A tyrosine on a short stretch of helix marked the binding site on the toxin HicA from Sphingomonadales. Charged residues followed it along that helix, and a histidine, a valine and some arginines lay on the neighboring strands.

The target sequence was: MTKIGKLYASVLTNPGGTLNFRDFERLVLAAGFVLMRIRGSHRAYRHAAADRLLVIQPRGKEAKPYQVREFLDMIEEYQLTVED

The starting design, a helical minibinder of 94 residues, was: MSEEEVEEHLEELEEAGQRGLVRQLRGAWRAAREVREAEEPDLAKALRALDMLQEASSNVHLYIRRHPGQGEEAARSLVRGARELISEVIEEYL

All structures and binding effects described here were computed, and none was measured. The binder met the target through its third and fourth helices and its C-terminal residue. Each variant was compared with the parent sequence, meaning the best design up to that point.

Introducing D to Y at position 51 and H to F at position 61 sharply decreased predicted affinity. In the parent's third helix, D51 had hydrogen-bonded to target H42, while H61 had packed against target D73 and hydrogen-bonded to it. The variant had no reliable pose, so its contacts were unknown. Exchanging these polar groups for aromatic rings may have left their partners unsatisfied.

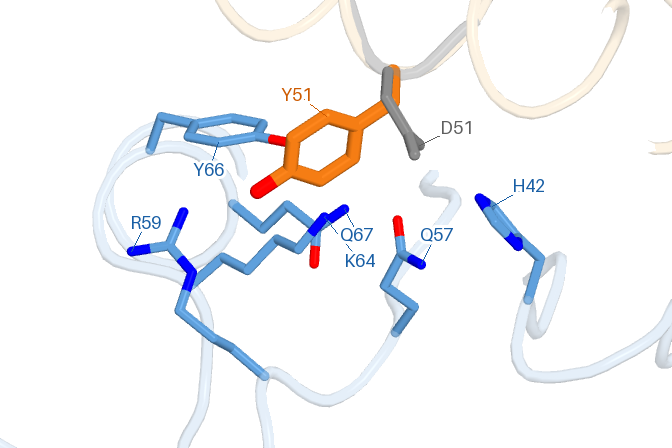
D to Y at position 51, overlaid on the parent pose near target H42, Q57 and K64, with the old side chain gray, the new one orange and target residues blue. The close-ups each come from a single predicted structure, whose polar contacts are dashed; only those that persist from model to model count as bonds in the text.

With S to D at position 58 and R to W at position 83, the binder's modelled engagement was severely impaired. Binder S58 had rested on target Y66 and hydrogen-bonded to target R69. Binder R83, on the fourth helix, had formed a salt bridge with target E77 while lying against the like-charged target R52. Tryptophan could not supply that bridge, but with no dependable pose the cause remained uncertain.

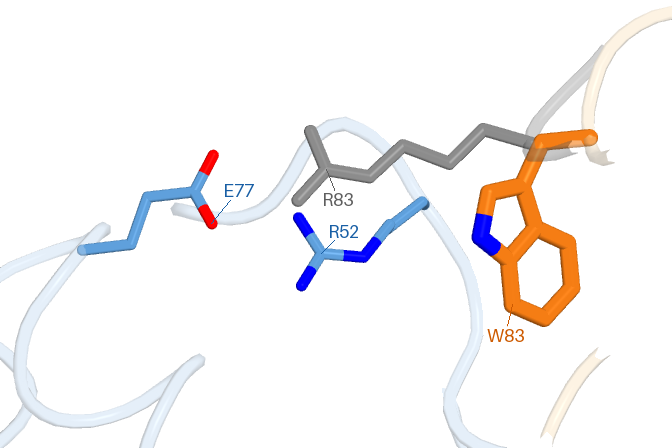
R to W at position 83, overlaid on the parent pose beside target R52 and E77.

For this binder, D to E at position 51 with R to F at position 83 was predicted to hinder binding greatly. The complex could not be modelled confidently. Glutamate kept the charge but added a carbon, perhaps spoiling the geometry toward target H42, and phenylalanine removed the positive charge facing target E77. Either could have been responsible.

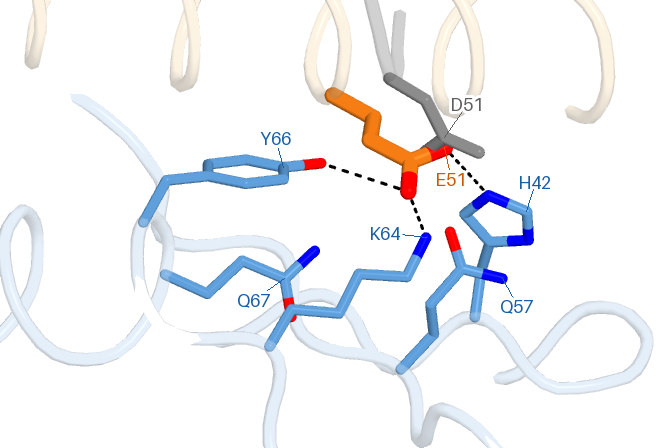
D to E at position 51, with target H42, Q57 and K64.

Introducing Q to L at position 54 and E to A at position 55 caused a large drop in computed affinity. Both original residues had packed on target Y66, and binder Q54 had also hydrogen-bonded to target Q67 and the backbone of target V55. No convincing pose emerged. A branched leucine and a short alanine may have covered the tyrosine poorly, besides giving up those bonds.

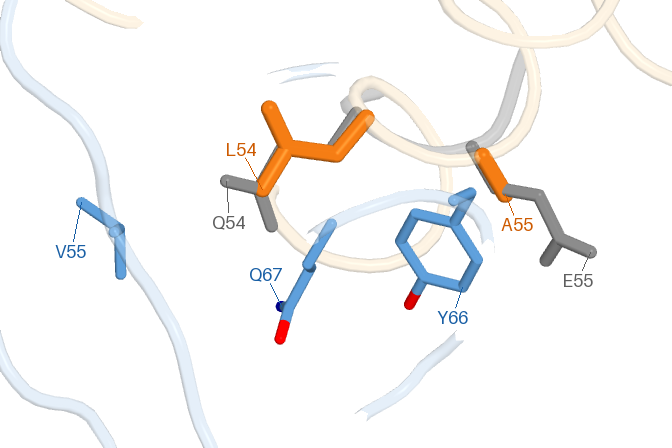
Q to L at position 54 and E to A at position 55, overlaid on the parent pose near target V55, Y66 and Q67.

When the binder took on H to K at position 61 and S to I at position 77, its predicted engagement was enhanced. Where histidine had contacted target D73, the longer, positively charged lysine formed salt bridges with both target E70 and D73. This apparently outweighed its closeness to target R52 and the loss of the bond from binder Q54 to the target backbone. Binder position 77, on the fourth helix, had no persistent target contact before or after, although an indirect contribution could not be excluded. This variant became the parent sequence.

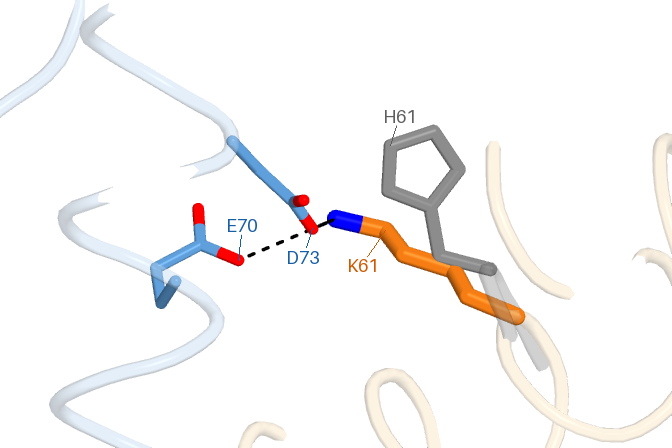
H to K at position 61, with target E70 and D73.

The pair K to L at position 61 and L to V at position 62 hindered binding in the prediction. Leucine at 61 only grazed target D73, and the salt bridges disappeared. Valine at 62 packed on target R69 as leucine had, and binder Q54 regained its backbone bond. The missing charge beside the target's acids was therefore the likelier cause, and the parent was kept.

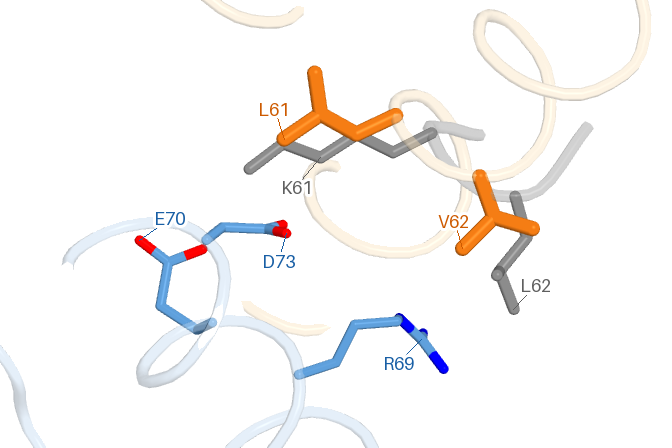
K to L at position 61 and L to V at position 62, with target R69, E70 and D73.

Introducing L to H at position 47 and L to D at position 62 strongly decreased modelled affinity. Binder H47, on the third helix, still packed on target H42 and now hydrogen-bonded to it, while binder D51 lost its bond to H42 and paired with target K64. The short aspartate at 62 made no lasting contact with target R69, and binder S58 lost its bond to that arginine. These disruptions seemed to outweigh the gains, which included a bond from binder Q54 to target Q67.

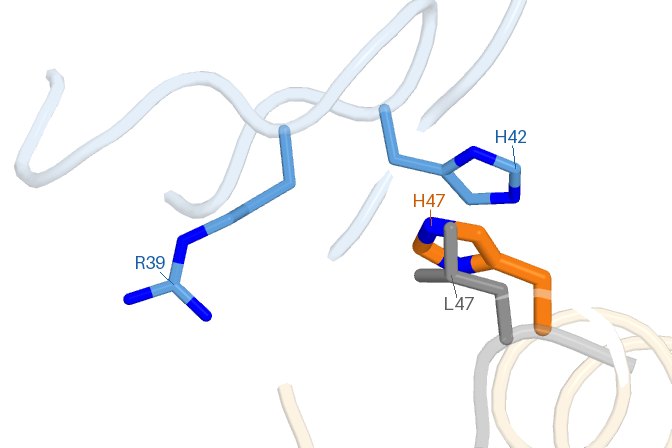
L to H at position 47, with target R39 and H42.

If the binder carried L to E at position 62 and R to K at position 65, its engagement was expected to be roughly preserved. Glutamate packed on target R69 much as leucine had, and lysine kept the arginine's salt bridge with target D73. Position 62 appeared to need enough carbon to lie against R69, and position 65 seemed to accept either basic residue. The parent stayed unchanged.

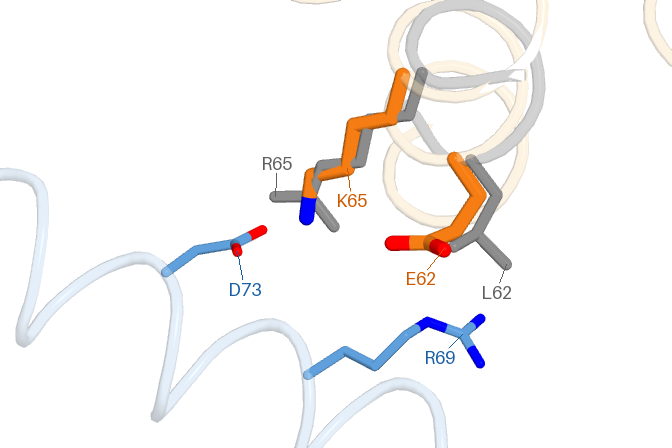
R to K at position 65 and L to E at position 62, with target R69 and D73.

Placing L to M at position 50 together with E to M at position 55 hindered predicted binding considerably. Binder M50 kept the leucine's packing on target V55 and extended to target H42, while binder M55 still lay on target Y66. Binder Q54 and I90 even gained hydrogen bonds to the target. The contacts did not explain the decline.

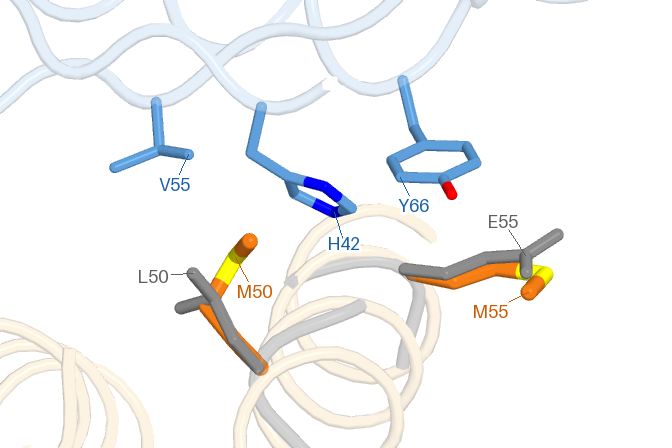
L to M at position 50 and E to M at position 55, with target H42, V55 and Y66.

Introducing E to D at position 55 and R to Y at position 83 lowered computed affinity by a wide margin. Binder D55 still packed on target Y66. Binder Y83 packed on target R52 and E70 and hydrogen-bonded to E70, but the salt bridge with target E77 was gone. That bridge may have been worth more than the new contacts and the relief from like charge, although the shorter acid at 55 could also have contributed.

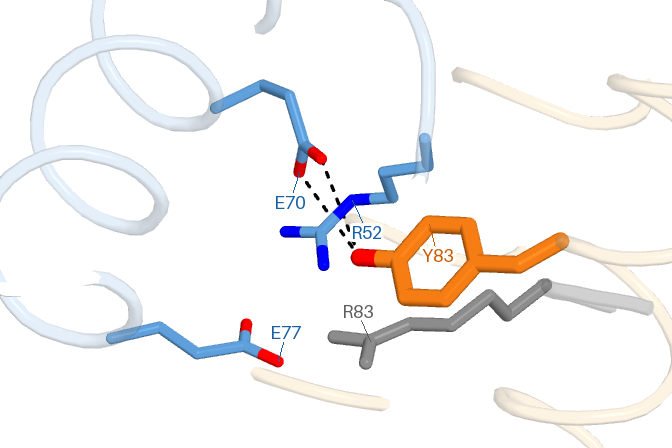
R to Y at position 83, with target R52, E70 and E77.

Once the binder had Q to M at position 54 and N to D at position 59, its modelled engagement was enhanced. In this parent, binder Q54 had only packed on target Y66, whereas the flexible, nonpolar methionine reached both Y66 and target V55. Binder N59 had just brushed target R69, and the similarly sized aspartate formed a salt bridge with it. Elsewhere, binder S58 gained packing on Y66, binder Y93 gained a backbone hydrogen bond to target R39, and binder L50 left V55. Both mutations plausibly helped, though neither was tested alone. They were carried forward in the new parent sequence.

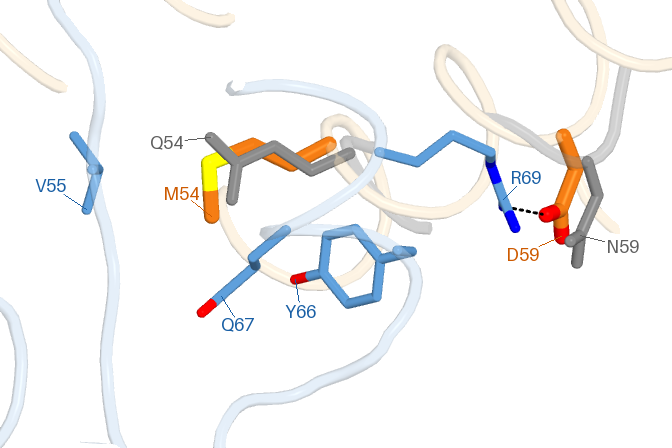
Q to M at position 54 and N to D at position 59, with target V55, Y66, Q67 and R69.

For this parent, S to Q at position 57 with L to M at position 62 was about binding-neutral by prediction. The serine had made no stable target contact, while the longer glutamine hydrogen-bonded to target E70. Methionine kept the packing on target R69. Binder L43 also settled on target R39, and binder D51 bonded to the target's own Q57. These additions brought no clear benefit, and the mutations were not retained.

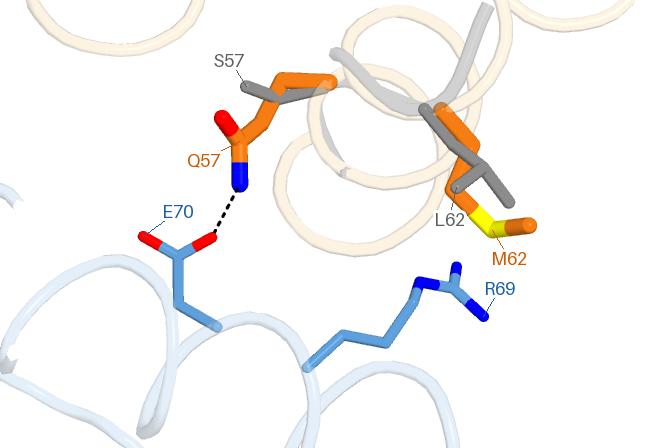
L to M at position 62 and S to Q at position 57, with target R69 and E70.

Introducing R to L at position 83 and L to F at position 94 steeply decreased predicted affinity, leaving no trustworthy pose. The binder's terminal L94 had packed on target R39 and V55 and made a backbone hydrogen bond to target R37. A rigid ring may have fitted badly there. Position 83 also lost its charge toward target E77, as in every earlier variant at that position.

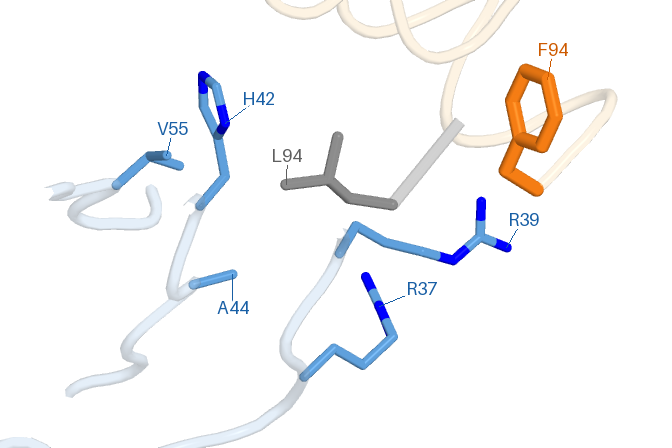
L to F at position 94, overlaid on the parent pose near target R37, R39 and V55.

With G to S at position 27 and L to I at position 43, the binder's computed engagement was essentially preserved. Position 27, on the second helix, had no regular target contact with either residue. At 43, on the third helix, both leucine and isoleucine only skimmed target R39. Such peripheral mutations presumably had little to alter, and the parent was kept.

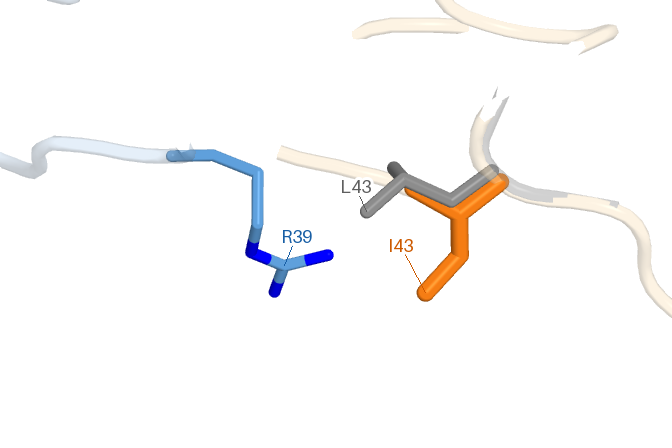
L to I at position 43, with target R39.

The combination of I to K at position 90 and Y to Q at position 93, both on the fourth helix, was predicted to hinder binding severely. Binder I90 had packed on target L53 and V55, and binder Y93 had made a backbone hydrogen bond to target R39. No credible pose was found. A charged lysine would be expected to suit that nonpolar patch poorly, though losing the tyrosine might also have unsettled the helix end.

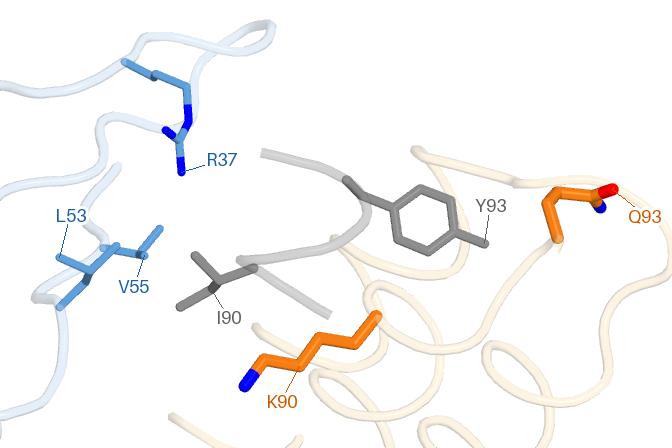
I to K at position 90 and Y to Q at position 93, overlaid on the parent pose near target R37, L53 and V55.

Introducing D to T at position 51 and L to F at position 62 greatly reduced modelled affinity, and the binder's placement became uncertain. Neutral, branched threonine may not have reproduced the aspartate's bond to target H42. Phenylalanine was also bulkier than anything previously packed against target R69 from position 62, so the cause could not be assigned.

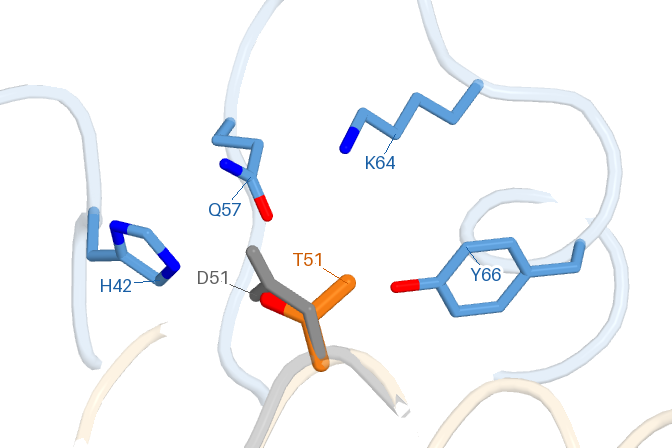
D to T at position 51, overlaid on the parent pose near target H42, Q57 and K64.

When the binder took on M to W at position 54 and I to F at position 90, its predicted engagement was heavily impaired. Binder M54 had packed on target V55 and Y66, and binder I90 on target L53 and V55. Large rings converging on the same valine may have crowded the interface, but there was no well-defined pose to confirm this.

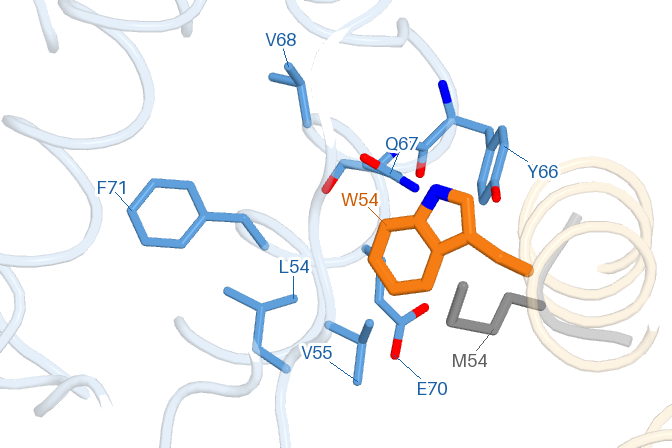
M to W at position 54, overlaid on the parent pose near target V55, Y66, Q67 and F71.

The best design combined Q to M at position 54, N to D at position 59, H to K at position 61 and S to I at position 77. It had a confidently modelled interface and was predicted to bind far better than the starting design.

Its sequence was: MSEEEVEEHLEELEEAGQRGLVRQLRGAWRAAREVREAEEPDLAKALRALDMLMEASSDVKLYIRRHPGQGEEAARILVRGARELISEVIEEYL

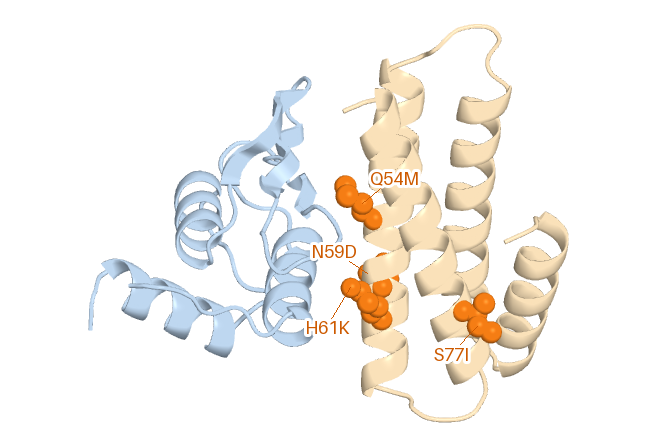
The whole final complex, with the target pale blue, the binder pale orange and side chains that differ from the start shown as orange spheres.

The predictions favored a nonpolar center with matched charges around it, although the paired mutations made each positional preference an inference. In the center, binder M54 spanned target V55 and Y66, binder E55 and S58 lay against Y66, and binder I90 and L94 covered the patch around target L53, V55 and R39. Target H42 was best served by binder L47 and D51. Along the target helix, the favored arrangement was an aspartate at binder position 59 and a medium-length side chain at 62 for R69, lysine at 61 for E70 and D73, arginine or lysine at 65 for D73, and arginine at 83 for E77.

The predictions disfavored variants that replaced binder D51, E55 or R83, removed the charge at 61, put a charge at 90, or brought aromatic rings into positions 54, 62, 90 or 94. Extra contacts alone did not reliably improve predicted binding, and the gains came where new salt bridges joined an intact nonpolar center.